Ranking nanobody variants against AlpA

The target was AlpA, a putative bacterial DNA-binding transcriptional regulator: MQKVNATPATSKIQTPDHRYTTLPETGFLRLKSIIGDRNAKPPIPALIPVSSATWWKGVKELRYPQPVKLAPNVTAWRVEDIRELIQRQGG

The starting binder was a nanobody (VHH): QVQLVESGGALVQPGGSLRLSCAASGFLFSLLTVRWYRQAPGKEREWVAGIRPGGSDISYEDSVKGRFTISRDDARNTVYLQMNSLKPEDTAVYYCAAHIMRLPSPGSQMDYWGQGTQVTVSS

Computed backbone of the complex, before any changes:
Amino acid sequence: MQKVNATPATSKIQTPDHRYTTLPETGFLRLKSIIGDRNAKPPIPALIPVSSATWWKGVKELRYPQPVKLAPNVTAWRVEDIRELIQRQGG
Amino acid sequence: QVQLVESGGALVQPGGSLRLSCAASGFLFSLLTVRWYRQAPGKEREWVAGIRPGGSDISYEDSVKGRFTISRDDARNTVYLQMNSLKPEDTAVYYCAAHIMRLPSPGSQMDYWGQGTQVTVSS
């Protein structure tokens, strides 16, 4: 586990809503939790708004993080990897 | 700033072998994910292979799998593409590209590109 920066104490909790503050510190995300699903009930907003085809192309090309197999038919990505990906888009 | 320079392109016979090099300068090579692309005349640029920092994650486009091998030498700040069993359809300008984990905008993924090196496979 990598500590991103100093602490939440240097940030005001009442500051503008960061769209990613609802992500847990650890855990796994399934594909639809990353790219979103407008057809879900309720609809799932995208963290990274790309198509499934674009996402998997990025994974294969090593532009996006590699998945983890939690079970034979359960593919997921570590929250830490997705958080890092989102943070680097600003850099 | 990262600068990338490809080398090793040549004219080779079908079935031959060639090793391309992608030398990086500027900073922190050990943090770069390096990816090879190629572009044949009149065709769109296509991804060929990639390698993450530390060399643990390696990926290949299907048509080159088993024939091409990507590797990295962090002491020399260089990524290699060993190309074996070359075919005429491998003829292209080969480019290396690099990034430090960045979310791509639509149609774009890479921050840094080399100038390319020509590989020609003909009898």
């Amino acid at each position: 586990m990598q500590k991103v920066n100093a602490t939440p104490a240097t940030s005001k909790i009442q500051t503008p809503d960061h769209r990613y503050t609802t992500l847990p510190e650890t855990g796994f995300l399934r594909l639809k939790s990353i790219i979103g699903d407008r057809n879900a009930k309720p609809p799932i907003p995208a963290l990274i708004p790309v198509s499934s085809a674009t996402w998997w192309k990025g994974v294969k090309e090593l532009r996006y993080p590699q998945p983890v197999k939690l079970a034979p038919n359960v593919t997921a990505w570590r929250v830490e990897d997705i958080r890092e990906l989102i943070q680097r888009q600003g850099g | 700033q990262v600068q990338l320079v490809e080398s090793g392109g040549a004219l080779v016979q079908p079935g031959g072998s060639l090793r391309l090099s992608c030398a990086a300068s500027g900073f922190l090579f050990s943090l770069l994910t390096v990816r090879w692309y190629r572009q044949a005349p009149g065709k769109e640029r296509e991804w060929v292979a990639g390698i993450r920092p530390g060399g643990s994650d390696i990926s290949y486009e299907d048509s080159v799998k088993g024939r091409f091998t990507i590797s990295r030498d962090d002491a020399r700040n260089t990524v290699y593409l060993q190309m074996n069993s070359l075919k005429p359809e491998d003829t292209a300008v080969y480019y290396c590209a690099a990034h430090i984990m960045r979310l791509p905008s639509p149609g774009s993924q890479m921050d840094y590109w080399g100038q390319g090196t020509q590989v020609t496979v003909s009898s």

The site spanned target residues K60 to Q66 and E84 to G91, each stretch part helix and part loop. At the start, binder T33, R52 and S59 lay against target L62, binder W47 covered target K60 and E61, and binder D62 formed a salt bridge with target K60. Binder R35 and K65 sat near like charges, target R63 and K60 respectively.

Numbering is sequential along each chain and follows no antibody scheme, and residues are the binder's unless marked as the target's. All structures and changes in binding described here were computed rather than measured.

The first candidate combined D57I in CDR2 with M101P and L103G in CDR3, and was predicted to bind more weakly than the start, which remained the running best. M101 had rested on target P65, and L103 on target Y64 and L85. The candidate could not be placed reliably, so the loss of that hydrophobic packing is only a possible cause.

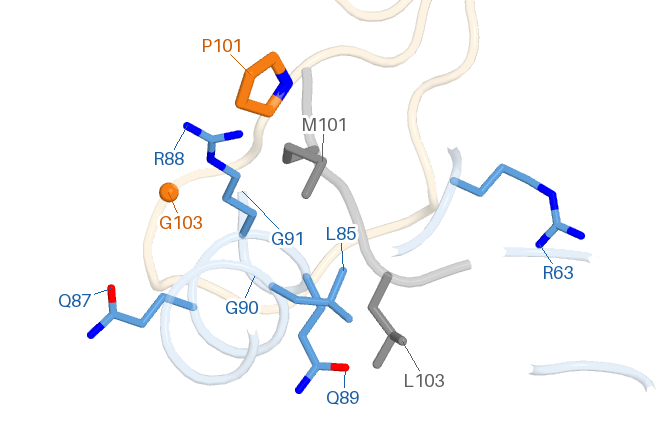
L103G and M101P near target R63, L85 and R88, with old side chains gray, new ones orange and target residues blue. Here and below, any dashes link polar atoms that lie close in one sampled model; the discussion ignores those that don't recur across predictions.

R35Y in CDR1, with M101Y and L103V, also weakened predicted binding. It removed a positive charge beside target R63, but put a bulky ring and a shorter branch at two CDR3 packing positions. No dependable structure emerged, and the effects could not be separated.

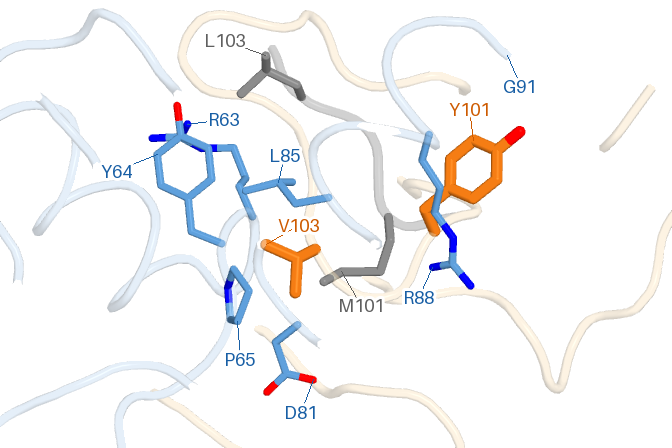
L103V and M101Y near target Y64, P65 and L85.

With I58E alone in CDR2, the nanobody was predicted to bind more weakly. I58 had no lasting target contact and the new binding mode was uncertain, so contacts do not explain the result.

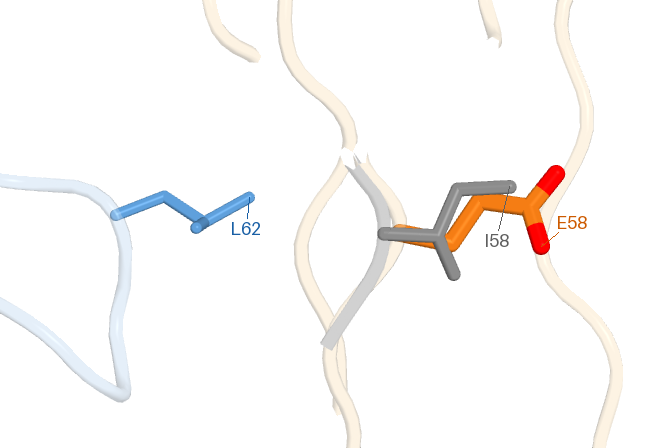
I58E beside target L62.

A candidate carrying S59N in CDR2 and I100Y and Q109R in CDR3 was predicted to bind more tightly, and became the running best. N59 kept serine's hydrogen bond to the target K60 backbone but not its packing on target L62. Y100, like isoleucine, only grazed target R88, while R109 newly brushed target R88, Q89 and G91. Elsewhere, Y37 gained a hydrogen bond to target E61, H99 gained one to the target L62 backbone, and K65 no longer sat near target K60. This comparison alone could credit no single substitution.

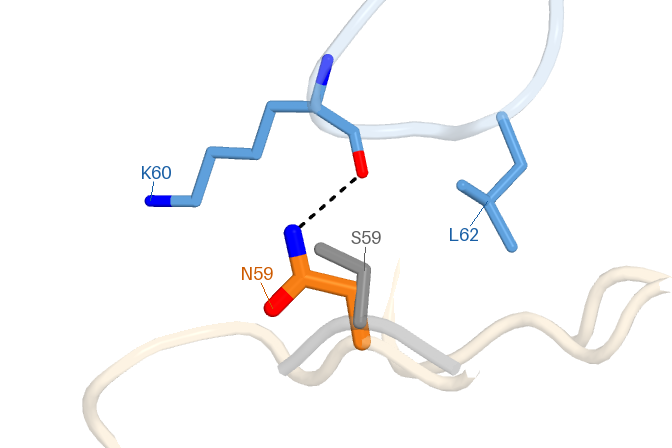
S59N with target K60 and L62.

Predicted binding was much weaker when R52N and N59D in CDR2 were added with R102K and S108D in CDR3. R52 had lain against target L62 and hydrogen-bonded to the target Y64 backbone, a reach that asparagine probably lacks. The side chains meeting target K60 and E84 changed too, and no reliable complex showed which mattered.

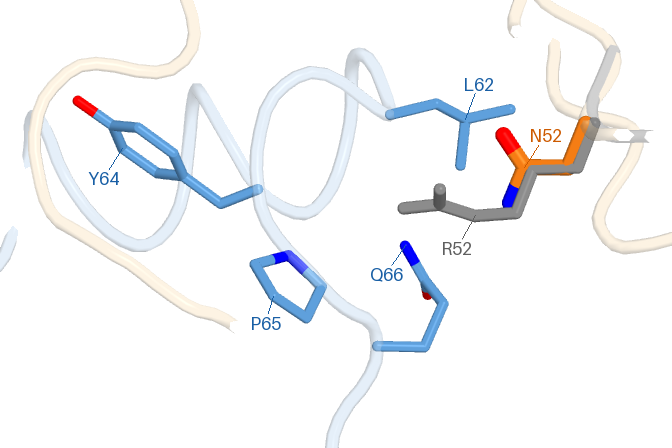
R52N among target L62, Y64, P65 and Q66.

G50L and D57N in CDR2, together with R102I and S108T, gave a candidate predicted to bind much more weakly. G50 had just reached target L62, and R102 had rested against target E84. Leucine may have crowded the first spot and isoleucine may have suited the acidic second one poorly, although the new contacts were unresolved.

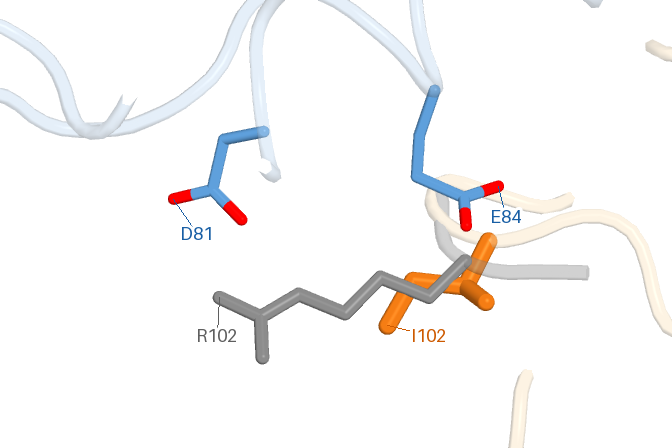
R102I near target D81 and E84.

R102Q on its own was predicted to weaken binding. Where arginine had pressed against target E84, glutamine hardly reached it, suggesting that a real contact with this helix residue was useful.

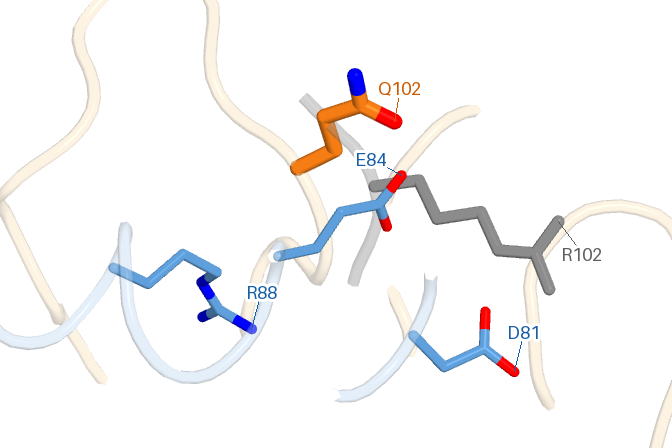
R102Q with target D81, E84 and R88.

The single substitution G50F made predicted binding much weaker and left the nanobody without a convincing placement. Glycine, at the edge of target L62, has no side chain to accommodate. Both this result and the candidate containing G50L fit the inference that there was little room for one.

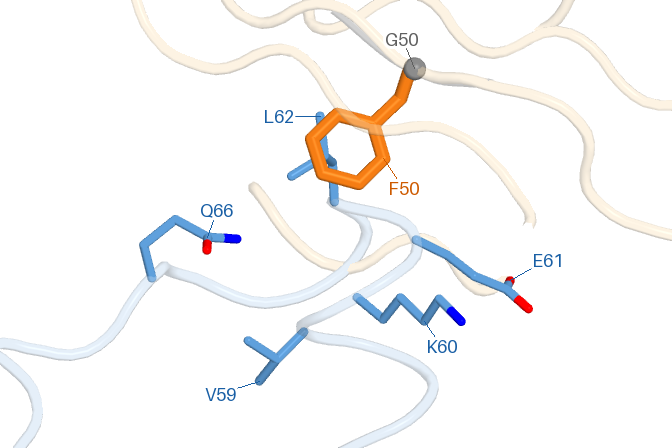
G50F near target K60, E61 and L62.

The N59D candidate was predicted to bind more weakly. Asparagine had hydrogen-bonded to the target K60 backbone. Aspartate is similar in shape, but its charged side chain cannot donate a hydrogen bond to a backbone carbonyl. That is a plausible reason, though the new geometry was uncertain.

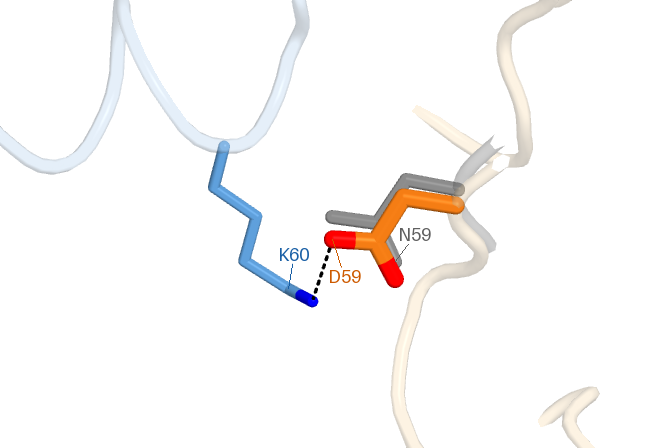
N59D beside target K60.

Y100Q in CDR3 led to weaker predicted binding. Both side chains only skimmed target R88, but the hydrogen bonds from Y37 to target E61 and from H99 to the target L62 backbone disappeared, and R35 no longer lay near target R63. Tyrosine may have helped indirectly, by holding its neighbours in position.

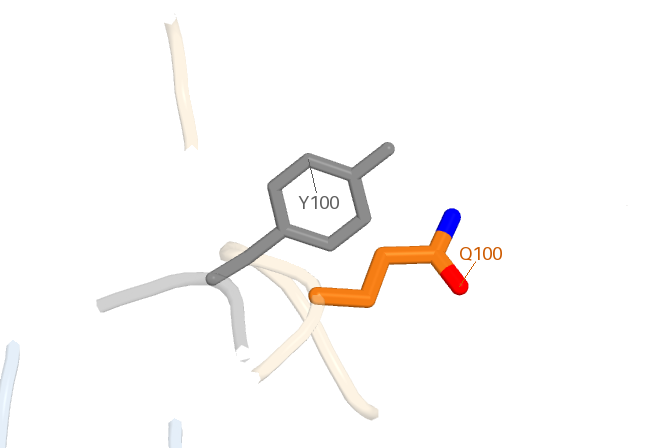
Y100Q, with no target residue close enough to be drawn.

Together, R52K, M101E and R102T were predicted to make the nanobody bind much more weakly. They replaced the side chains meeting target L62 and Y64, target P65 and target E84 all at once. No trustworthy arrangement was found, and the loss could not be assigned to one substitution.

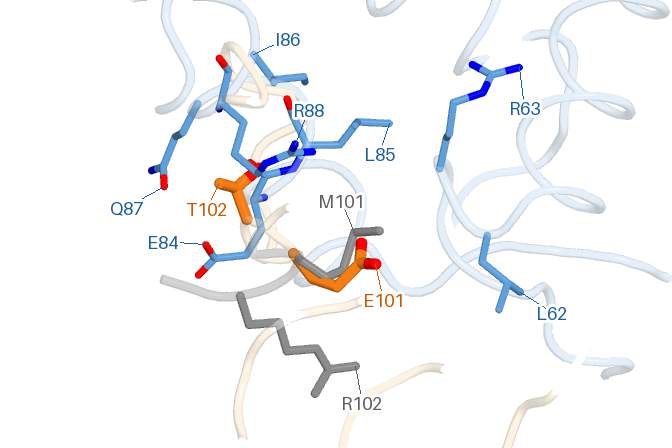
M101E and R102T near target R63, E84 and R88.

The reversion N59S left predicted binding about the same, so the running best kept N59. Serine made the same hydrogen bond to the target K60 backbone and regained packing on target L62. Meanwhile K65 returned near target K60, and M110 met target Q89. The earlier gain therefore probably came from I100Y, Q109R or both.

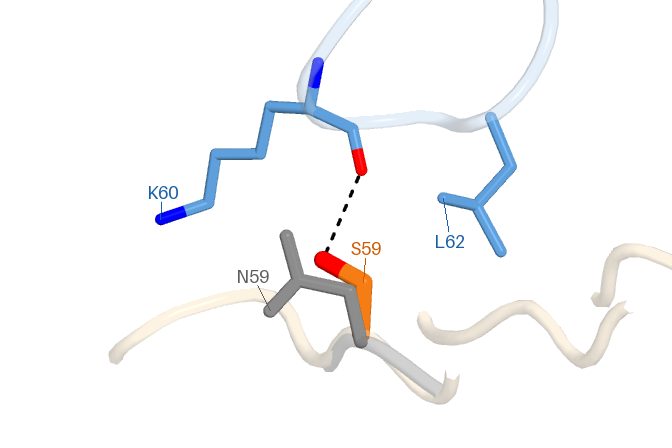
N59S with target K60 and L62.

Tried alone, D57I was predicted to tighten binding and was carried forward. Aspartate had scarcely met target L62 and Q66, whereas isoleucine settled against target Q66, and M110 gained contact with target Q89. A branched hydrocarbon probably suited the methylene groups of glutamine better than a water-loving carboxylate did. In the first candidate, the accompanying substitutions may have masked this benefit.

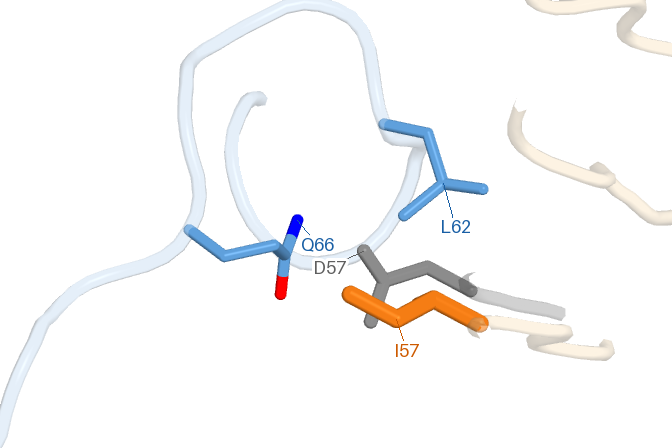
D57I with target L62 and Q66.

M110G in CDR3 gave tighter predicted binding and joined the running best. Methionine had leaned on target R88 and Q89, while glycine made only a glancing contact with target R88. Neighbouring R109, however, now packed against that arginine. Removing bulk may have let the loop fit more closely.

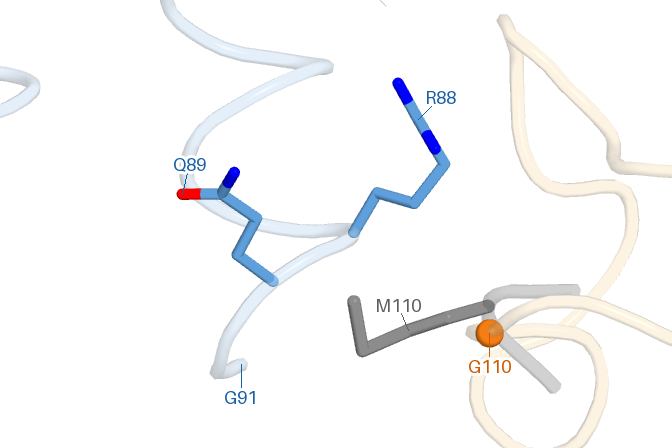
M110G near target R88, Q89 and G91.

I51L in CDR2 made essentially no difference to predicted binding and was not kept. Both isomers lay at the fringe of target L62, consistent with a conservative exchange at a marginal contact.

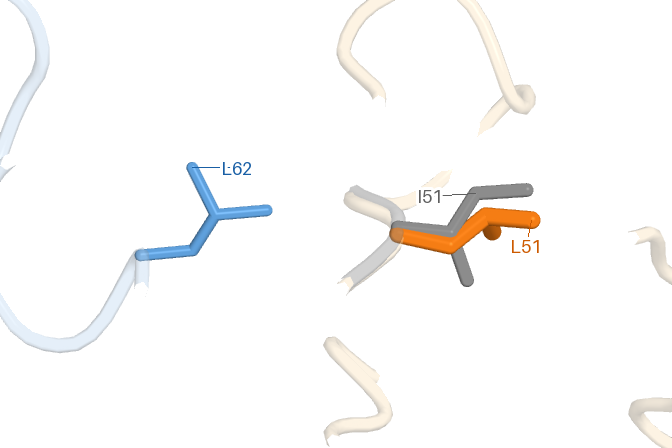
I51L beside target L62.

With R102T, predicted binding was about unchanged, and arginine stayed. By now R102 both packed against target E84 and formed a salt bridge with it. Threonine kept the packing and supplied a hydrogen bond instead. Set beside R102Q in an earlier background, this suggests that engaging target E84 mattered more than positive charge.

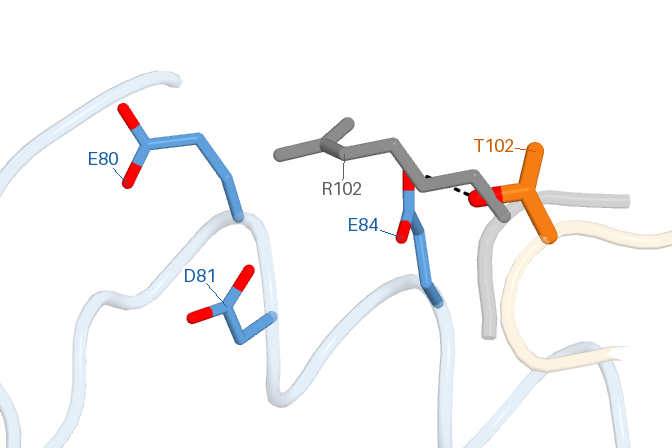
R102T with target E80, D81 and E84.

The CDR3 substitution H99F produced a candidate predicted to bind much more weakly. Histidine had linked both stretches of the site, hydrogen-bonding to the target L62 backbone while lying against target R88. Phenylalanine is larger and lacks the ring nitrogens for that bond, which may explain why no well-defined complex was obtained.

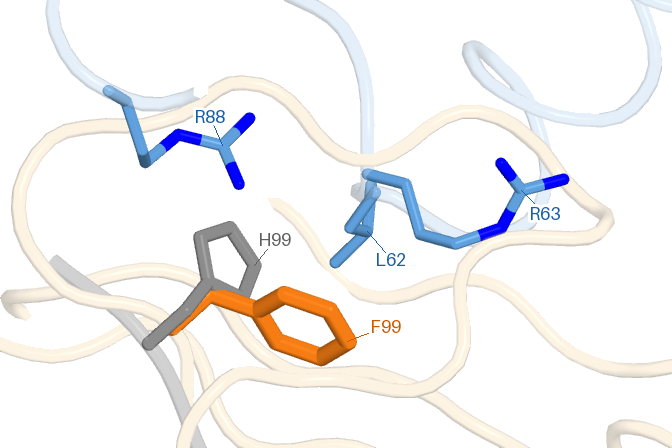
H99F among target L62, R63 and R88.

Combining R52H with R109S, G110I and D111F in CDR3 was predicted to weaken binding greatly. H52 stayed on target L62 without the hydrogen bond to the target Y64 backbone, S109 lost contact with target R88 and G90, and R102 lost its salt bridge with target E84. New packing, by I110 on target R88 and F111 on target R63, apparently did not compensate.

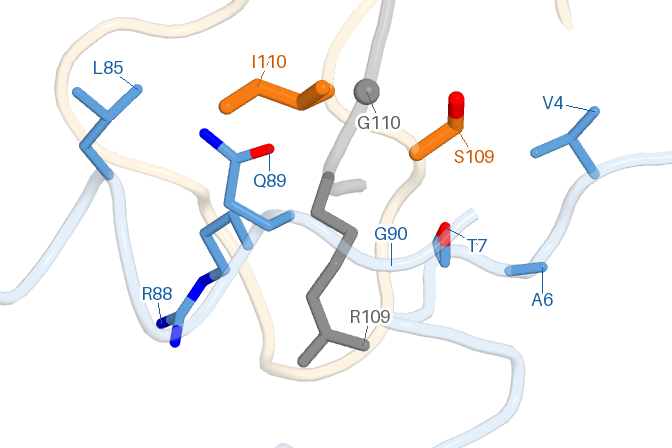
R109S and G110I near target R88, Q89 and G90.

L31E in CDR1, S56G and N59S in CDR2, and M101E in CDR3 gave a candidate predicted to bind more tightly, and it became the running best. Positions 31 and 56 had no persistent target contact before or after, and S59 preserved the contacts with target K60 and L62. Position 101 traded packing on target P65 for a salt bridge and a backbone hydrogen bond with target R88. The hydrogen bonds from Y37 to target E61 and from R52 to target Y64 were lost, as was I57's packing on target L62. The new charge pair is an appealing explanation, but M101E was never isolated and had also appeared in a candidate with much weaker predicted binding.

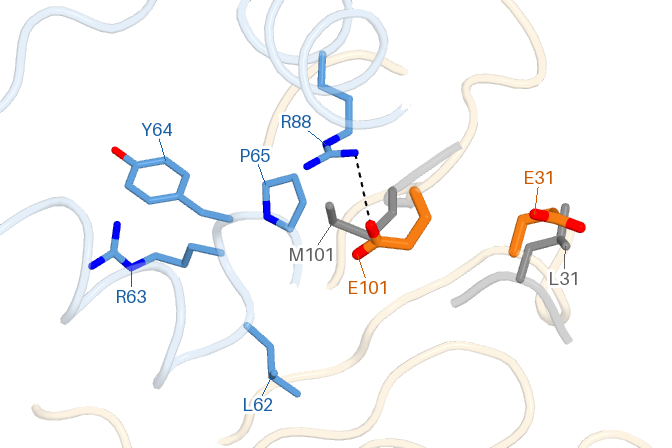
M101E and L31E, with target R63, Y64, P65 and R88.

That candidate was the best overall: QVQLVESGGALVQPGGSLRLSCAASGFLFSELTVRWYRQAPGKEREWVAGIRPGGGIISYEDSVKGRFTISRDDARNTVYLQMNSLKPEDTAVYYCAAHYERLPSPGSRGDYWGQGTQVTVSS

It differed from the start by L31E, S56G, D57I, I100Y, M101E, Q109R and M110G, with position 59 back at serine. It was predicted to bind much more tightly than the start, and its interface was modelled with moderate confidence.

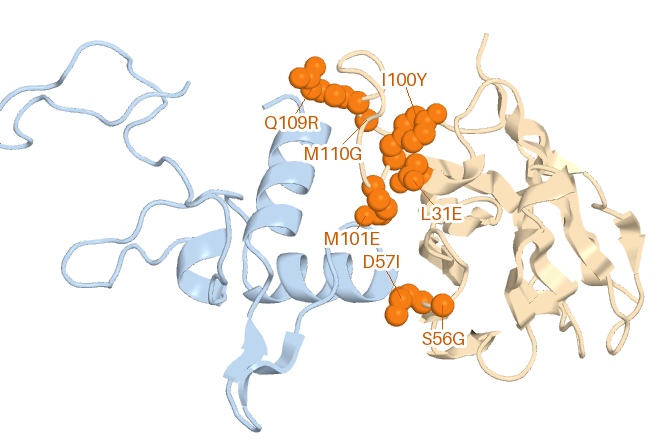
The final complex, with the target pale blue, the binder pale orange and side chains that differ from the start as orange spheres.

The predictions favor a binder that holds both stretches of this AlpA site. Along target K60 to Q66, they favor aromatic W47 over target K60 and E61, acidic D62 paired with target K60, long R52 against target L62 and hydrophobic I57 against target Q66. Position 59 suits a small hydrogen-bond donor, either serine or asparagine. Around target R88, the favored arrangement has a polar ring at 99, an acid at 101, leucine at 103, arginine at 109 and glycine at 110, with the last two hydrogen-bonding to the backbone of target Q87 and R88 respectively. Tyrosine is preferred to glutamine at 100, and position 102 suits a side chain that engages target E84, such as arginine or threonine. The predictions argue against bulk at 50, acids at 58 and 59, phenylalanine at 99 and glutamine at 102. They also discourage replacing R52 or shortening L103, although those changes were only tried alongside others.